Side-chain swaps in a minibinder against a Sarcocystidae prolyl isomerase

The target was a 70 kDa peptidyl-prolyl isomerase from the parasite family Sarcocystidae; the sequence used may represent a single domain.

Target sequence: MERQQQIAESLRSKTWNEKLQWGLDTKNLGNSLYQQKKFTEAINAYQDCLLALDLGSTADQQEAAQRQLQIPAVLNLAACMLATKKYHRCKALCNVVLDLEPQSLKAIFRRALANFHLGELEEATQDLQRAYAMCGGRRPCETDEEFSATQQNLKEKLTTKSHSLLSTNSEKEQPTGVFCNAEDREKFLRKVNYYLHAISQQQTRYAKACQNMFSEGCLESSGGSGTQACKTGKLQLERLPNQVSSMFPLTLFKCSKCSFCARRAEKVE

Starting binder, 79 residues: MSEEERERREEEEIKYPEKLRDFLLELQELFIEYRKSGGSSDADEKFSEAAKEIQRRGQYQFRQIMAELDAEDEESEEE

Computed backbone of the complex, before any changes:
């Protein structure tokens, strides 16, 4: 509170270059604190560098400040929110970035992780599939038809919601924050696949739990409300995946035909 | 914790991101408007005046929201 006010006052007299450099230095301090796992201090640093809001008097200066400082700081703040389990705040910060940069790979992935931890599995799946497709990846065990449908669906969603000035004429799926090399891209794709498989396994365990409940309890009616209740009334179980997971061990649904799932189970051990 | 209390905490959690979104989108819309004008002397003046107002409002609002978040964090720790 008082610290933020003092910072704003000290910056008022500085030039644009000095304000931008102070902001970049403060963001780098936040990055260092983040790597030390001092997340509360990192959050404070990222919030402080956003206080340099008067970053120029020309459109070019303001756009450069938004691109070079403000958007990266918001992305880093979102990463801190993931690390401190503030998933609603992380999701909202990622949405801020995506309203400005619809092709931000980091924002899409971090929003997917926030939604995953919030139990919003359909939203997490959509973002994970979008991130995977943007990097040119194909999910393990995905058929050619599924891959083509996923790519077309993602392209349709991208073309209908972007700000026109943020779009390029090329229309190609080009992730922002491009990877330095193929190894980093492959590591990212493995992370995305990990979460996609975790979601699929969780949904399969839920469906099996519903089936077991009906086979034990529904003997009085051949077409009773129990079947309809399983289809419609079990949304609450889907919204609480941790409770469903505790009912059924992770090893209950093994996929012996997918080498990715077999390797993942071996690593989680 | 009641459903109403959980929803209230969620709304408070996103206050800072929502204000940040409004601020950054206002600036971006201003960039767009400026570029449509072709960069005349009149457009430069209108941009500068609008940007100053957006930034002044944003700095005031961010200070208010940060003060509220700090107070809420202290309150939560007591429980």
């Amino acid at each position: 509170m008082e610290r933020q006010q003092q910072i704003a006052e000290s910056l008022r007299s500085k030039t644009w270059n000095e304000k931008l450099q102070w902001g970049l230095d403060t963001k780098n301090l936040g990055n260092s604190l983040y790597q030390q796992k001092k997340f509360t201090e990192a959050i404070n640093a990222y919030q402080d560098c956003l206080l340099a809001l008067d970053l120029g008097s020309t459109a070019d200066q303001q756009e450069a400040a938004q691109r070079q400082l403000q958007i990266p700081a918001v992305l880093n703040l979102a990463a801190c929110m993931l690390a401190t389990k503030k998933y609603h705040r992380c999701k909202a910060l990622c949405n801020v970035v995506l309203d400005l940069e619809p092709q931000s790979l980091k924002a899409i992935f971090r929003r997917a992780l926030a939604n995953f931890h919030l139990g919003e599995l359909e939203e997490a799946t959509q973002d994970l599939q979008r991130a995977y497709a943007m990097c040119g990846g194909r999910r393990p065990c995905e058929t050619d038809e599924e891959f083509s449908a996923t790519q077309q669906n993602l392209k349709e969603k991208l073309t209908t919601k972007s700000h026109s000035l943020l779009s390029t004429n090329s229309e190609k799926e080009q992730p922002t924050g491009v990877f330095c090399n193929a190894e980093d891209r492959e590591k990212f794709l493995r992370k995305v696949n990990y979460y996609l498989h975790a979601i699929s396994q969780q949904q399969t365990r839920y469906a099996k739990a519903c089936q077991n409940m009906f086979s034990e309890g529904c003997l009085e009616s051949s077409g009773g409300s129990g079947t309809q209740a399983c289809k419609t009334g079990k949304l609450q179980l889907e919204r609480l995946p941790n409770q469903v997971s505790s009912m059924f061990p992770l090893t209950l649904f093994k996929c012996s035909k997918c080498s990715f799932c077999a390797r993942r189970a071996e690593k989680v051990e | 914790m009641s459903e109403e209390e959980r929803e209230r905490r969620e709304e408070e959690e996103i206050k800072y991101p929502e204000k940040l979104r409004d601020f950054l989108l206002e600036l971006q819309e201003l960039f767009i408007e400026y570029r449509k004008s072709g960069g005349s002397s009149d457009a430069d003046e209108k941009f500068s005046e609008a940007a100053k107002e957006i930034q002044r409002r944003g700095q005031y609002q961010f200070r208010q929201i940060m003060a509220e978040l700090d107070a809420e964090d202290e309150e939560s720790e007591e429980e």

The site was mostly helical. It included the target's Q47 to L51, a loop from L53 to T58, a stretch from A59 to M81, and a patch from H88 to L100. The binder faced it with two helices. All structures were predicted, and every effect on binding was a computational judgement of the modelled interface, with nothing measured.

Each round made one or more swaps in the template, meaning the best design up to that point, and was compared with it.

Round 1. R21M+F31L sharply decreased predicted affinity, and the starting design remained the template. In the binder's first helix, R21 had rested against the target's V96, while F31 lay against the target's Q62 and E63. The variant could not be placed reliably on the target, so there were no new contacts to interpret. One swap removed a charge and the other an aromatic ring, and either or both could have been responsible.

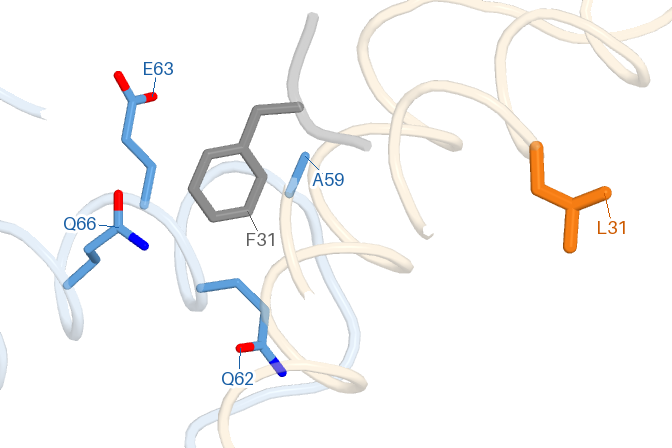
F31L overlaid on the template's pose near the target's A59, Q62, E63 and Q66, with the old side chain in gray, the new one in orange and target residues in blue. These views use one predicted model apiece and draw its polar contacts as dashes; the text follows the consensus of the predictions, so the two can differ.

Round 2. F31I made the modelled interaction much stronger and became the template. Isoleucine kept the phenylalanine's contacts with the target's Q62 and E63 and added A59. A compact, branched side chain probably fitted this helical surface better than a broad ring. Elsewhere, the binder's Q55 moved its hydrogen bond from the backbone of target L53 to that of L55, binder D70 gained a salt bridge to target R3, and binder I14 left target H88. Part of the benefit may therefore have come from a small resettling of the whole binder.

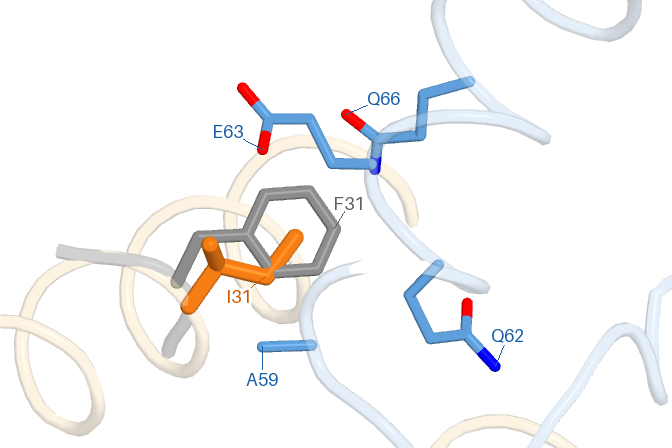
F31I beside the target's A59, Q62, E63 and Q66.

Round 3. E13D+R21L underperformed badly in silico and was dropped. In the template's first helix, E13 touched the target's R89 and shared a backbone hydrogen bond with it, while R21 lay on the target's V96 and formed a salt bridge with D99. The variant had no trustworthy bound arrangement. Aspartate has a shorter reach than glutamate and favors helices less, and leucine cannot pair with a carboxylate. Both were plausible costs, but the round did not separate them.

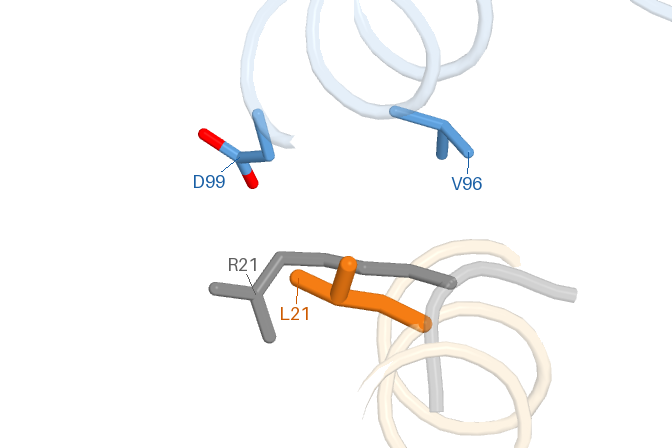
R21L overlaid on the template's pose, with the target's V96 and D99.

Round 4. With L20E, the binder was far less likely to bind, by the model, and the template was unchanged. L20, in the first helix, had made a nonpolar contact with the target's V74. With glutamate there, the prediction no longer settled on a convincing complex. The likely reason was that a carboxylate had to shed water to enter a greasy patch that offered it little in return.

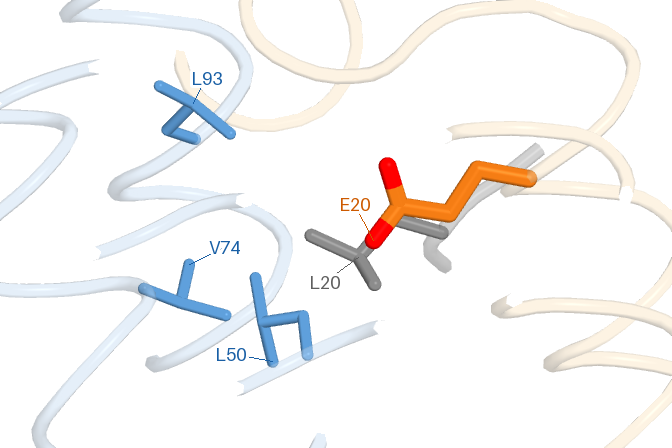
L20E overlaid on the template's pose among the target's L50, V74 and L93.

Round 5. R9S+P17Y increased predicted affinity, and both swaps were carried forward. The binder's R9 had made no consistent contact, and S9 only grazed the target's R89. P17 had sat against the target's R89, A92 and L93, whereas Y17 kept L93, reached L77 and hydrogen-bonded to Q47. The binder's E10 and E13 both gained salt bridges to target R89, although E13 lost its backbone hydrogen bond there and binder L20 left target V74.

Tyrosine plausibly filled more of the nonpolar surface while relieving the strain of a proline inside a helix. Removing R9 might also have made the neighborhood more welcoming to the target's positively charged R89. Neither swap was tested alone, so the credit stayed with the pair.

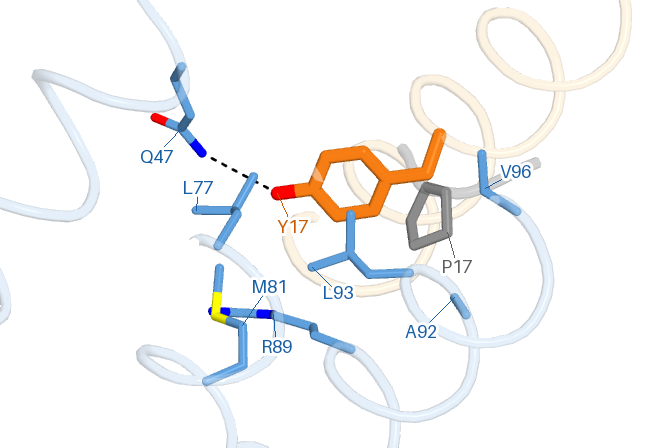
P17Y with nearby target residues, including Q47, L77, R89, A92 and L93.

Round 6. L24W+R35L was far inferior by the score and was not kept. Both positions were in the binder's first helix. L24 had nestled against the target's Q66, Q70 and L100, with a backbone hydrogen bond to Q66, and R35 had formed salt bridges with the target's D60 and E63. The variant's position on the target was too uncertain to read contacts from. Tryptophan may have been too bulky for the leucine's space, the loss of the charge pairs may have been costly, or both.

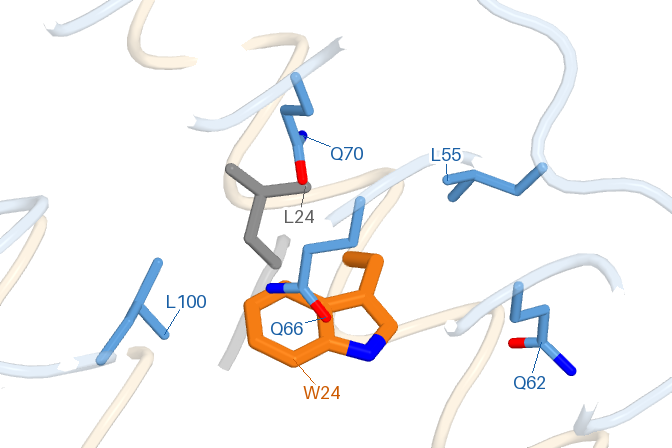
L24W near the target's L55, Q62, Q66, Q70 and L100.

Round 7. L25Q left predicted affinity essentially unchanged, so the template kept its leucine. In the first helix, L25 had touched the target's D99 and L100, and Q25 retained only D99. Nearby, the binder's Q28 traded a hydrogen bond to target Q66 for one to the backbone of L100, and several light contacts shifted. Position 25 seemed to lie at the rim of the interface, where a polar side chain was acceptable.

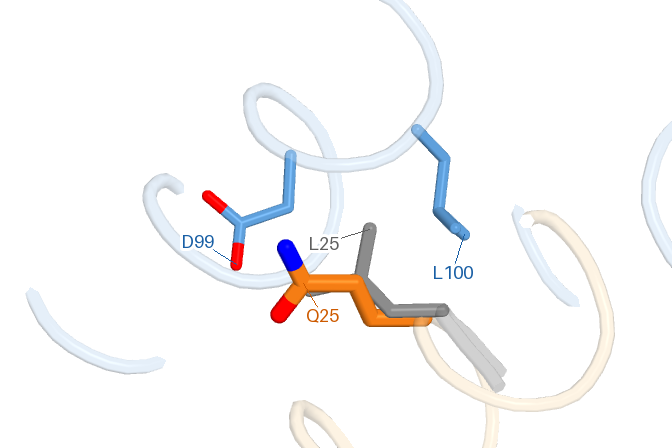
L25Q next to the target's D99 and L100.

Round 8. Y17F performed on a par with the template in silico, and tyrosine stayed. Without the hydroxyl, the hydrogen bond to the target's Q47 disappeared. F17 also lost the target's L77, but lay against R89 and L93. That hydrogen bond was apparently dispensable, which suggested that any benefit at this position came from the ring or from the absence of proline.

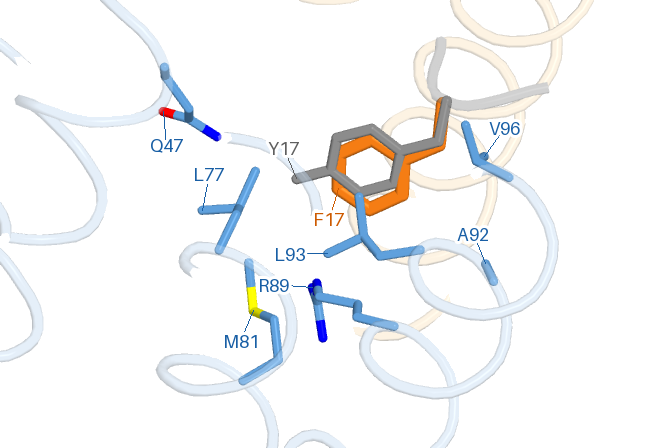
Y17F with nearby target residues, including Q47, L77, R89 and L93.

Round 9. S48N made no appreciable difference to the modelled interaction and was set aside. In the binder's second helix, serine and asparagine each just brushed S57 in the target's loop. Exchanging one small polar group for another at such a marginal contact presumably changed little.

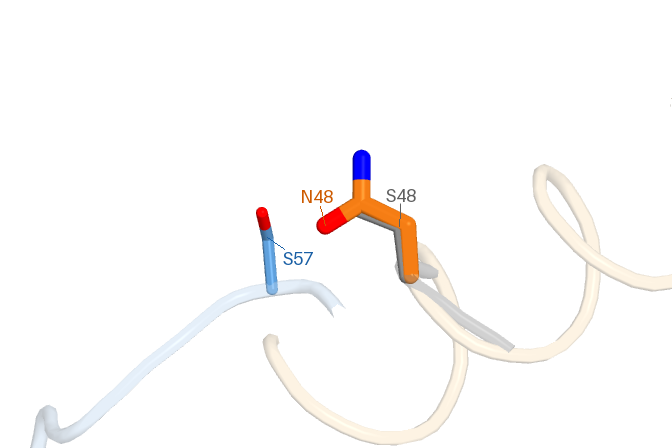
S48N near the target's S57.

Round 10. Y16W strengthened the modelled interaction and gave a new template. Y16, in the first helix, had only skimmed the target's L50 and L51, whereas W16 sat firmly against both and against Q47. The larger indole probably covered nonpolar surface that tyrosine could hardly reach. The binder also gained contacts from Y17 to target R89 and from M66 to target L51, along with a backbone hydrogen bond between its R63 and target Q4.

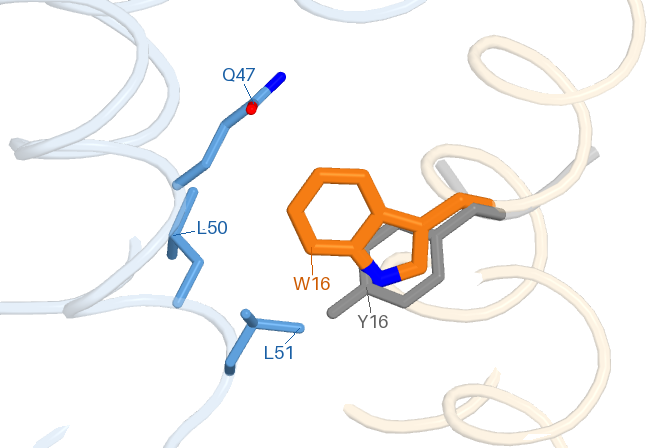
Y16W beside the target's Q47, L50 and L51.

Round 11. R21M+M66S brought a large decrease in predicted affinity and was discarded. The binder's R21 had contacted the target's V96 and paired with D99, and M66, in the second helix, had leaned on the target's L51. No dependable complex emerged for the variant. Methionine could not replace the salt bridge, and serine was probably too small and polar to cover L51. Every variant with a nonpolar residue at 21 had now fared poorly, which cast suspicion on that change, but each had also carried a second swap.

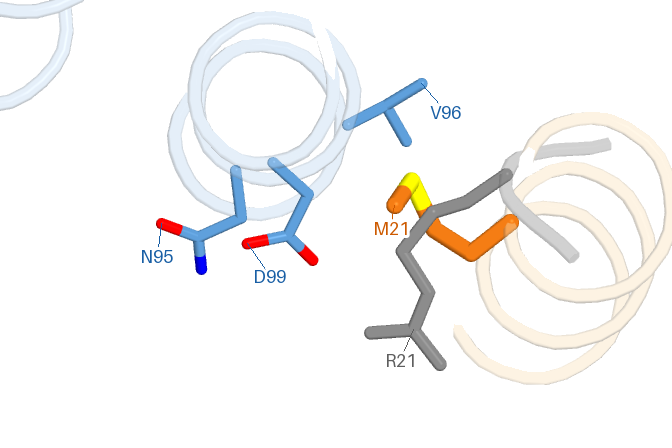
R21M overlaid on the template's pose, with the target's N95, V96 and D99.

Round 12. R21H+Q28R was about level with the template by the score and was not adopted. H21 kept the contacts with the target's V96 and D99, replacing the salt bridge with a hydrogen bond to D99. Further along the first helix, R28 preserved the glutamine's hydrogen bond to target Q66 and its contact with L100, added a hydrogen bond to the L100 backbone, and touched L166 in place of L165. The binder's E10 lost its salt bridge to target R89. A polar partner for D99 might thus have sufficed at 21, unless R28 was masking a loss.

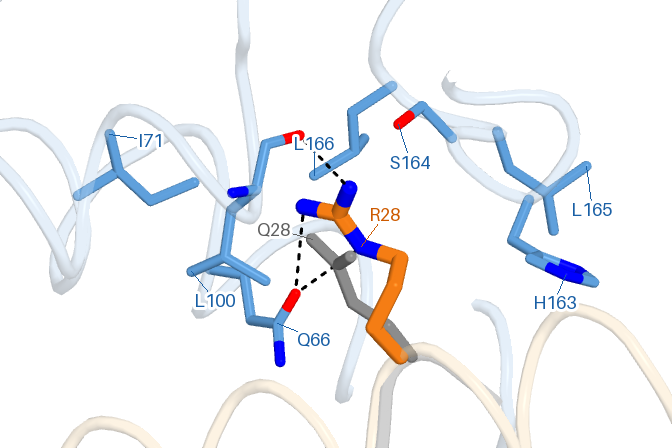
Q28R among target residues including Q66, L100, L165 and L166.

Round 13. Q28R alone was about as likely to bind as the template, by the model, and Q28 was retained. R28 again hydrogen-bonded to the target's Q66 and the backbone of L100, but it gave up L165, and the binder's M66 lost target L51. The extra hydrogen bond brought no net gain. This also suggested that R28 had not been hiding a penalty in round 12, and that histidine was tolerated at 21.

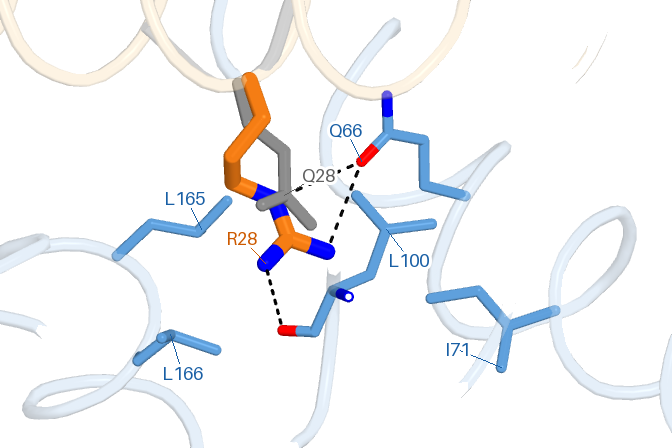
Q28R with the target's Q66, I71, L100, L165 and L166.

Round 14. F23Y held predicted affinity roughly steady and did not replace the template. This first-helix ring stayed against L53 in the target's loop, and the new hydroxyl allowed a hydrogen bond to the L53 backbone. The binder's E13 also gained a hydrogen bond to target Q47. These bonds may simply have replaced similar ones with water.

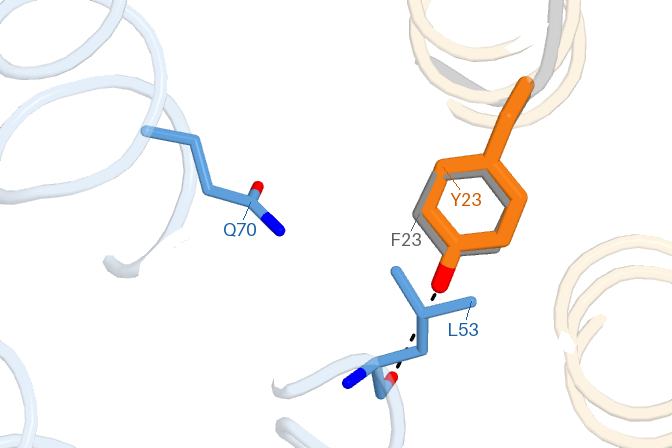
F23Y near the target's L53 and Q70.

Round 15. E4A was neutral in silico and was not carried forward. Near the start of the binder's first helix, neither glutamate nor alanine made lasting contact with the target, consistent with a position outside the interface.

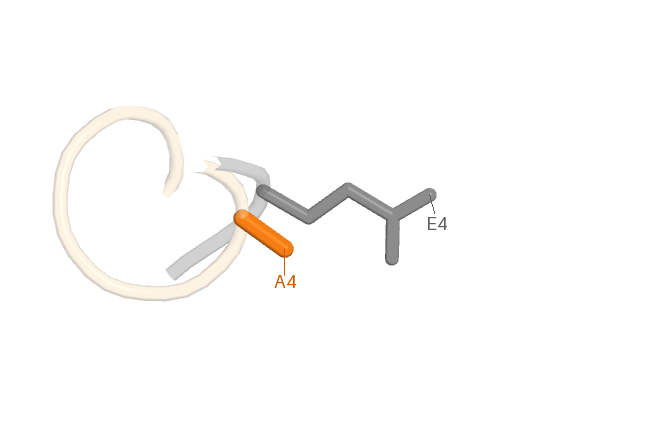
E4A on the binder, with no target residue close enough to be drawn.

The best design overall was the template from round 10, carrying R9S+Y16W+P17Y+F31I. It far outperformed the starting design in silico, and its interface was predicted with confidence.

Final binder: MSEEERERSEEEEIKWYEKLRDFLLELQELIIEYRKSGGSSDADEKFSEAAKEIQRRGQYQFRQIMAELDAEDEESEEE

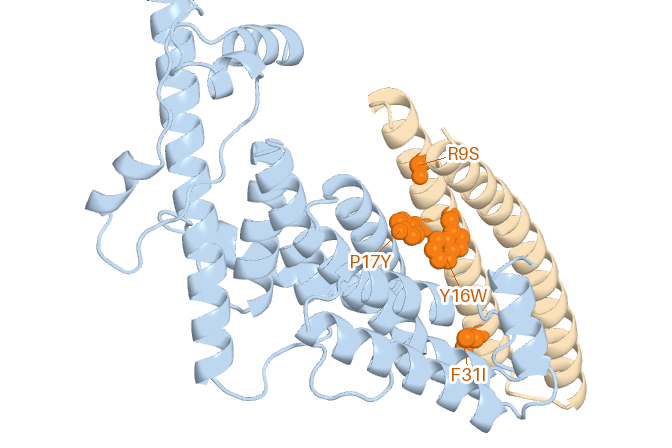
The whole final complex, with the target in pale blue, the binder in pale orange and the side chains that differ from the start as orange spheres.

For this target, the predictions favored a binder whose first helix carried most of the interface through well-fitted nonpolar side chains. The clearest preferences were isoleucine at 31, against the target's A59, Q62 and E63, and tryptophan at 16, over its L50 and L51. Tyrosine or phenylalanine suited 17, near target L93, in designs that also had serine at 9. Leucine was retained at 20 and 24, and either phenylalanine or tyrosine at 23 could cover target L53. From the second helix, F47, Q55 and F62 met the target's loop and M66 met its L51, though none was tested alone.

Around that core, the favored designs matched the target's charges: binder E10 and E13 faced R89, binder R35 faced D60 and E63, and arginine or histidine at 21 faced D99. Binder positions 4, 25, 28 and 48 tolerated the swaps tried, and extra hydrogen bonds from 23 or 28 gave no predicted advantage. The clearest thing to avoid was a negative charge at 20. Nonpolar residues at 21, and the swaps E13D, L24W, F31L, R35L and M66S, also warranted caution, although the evidence against them came only from paired swaps.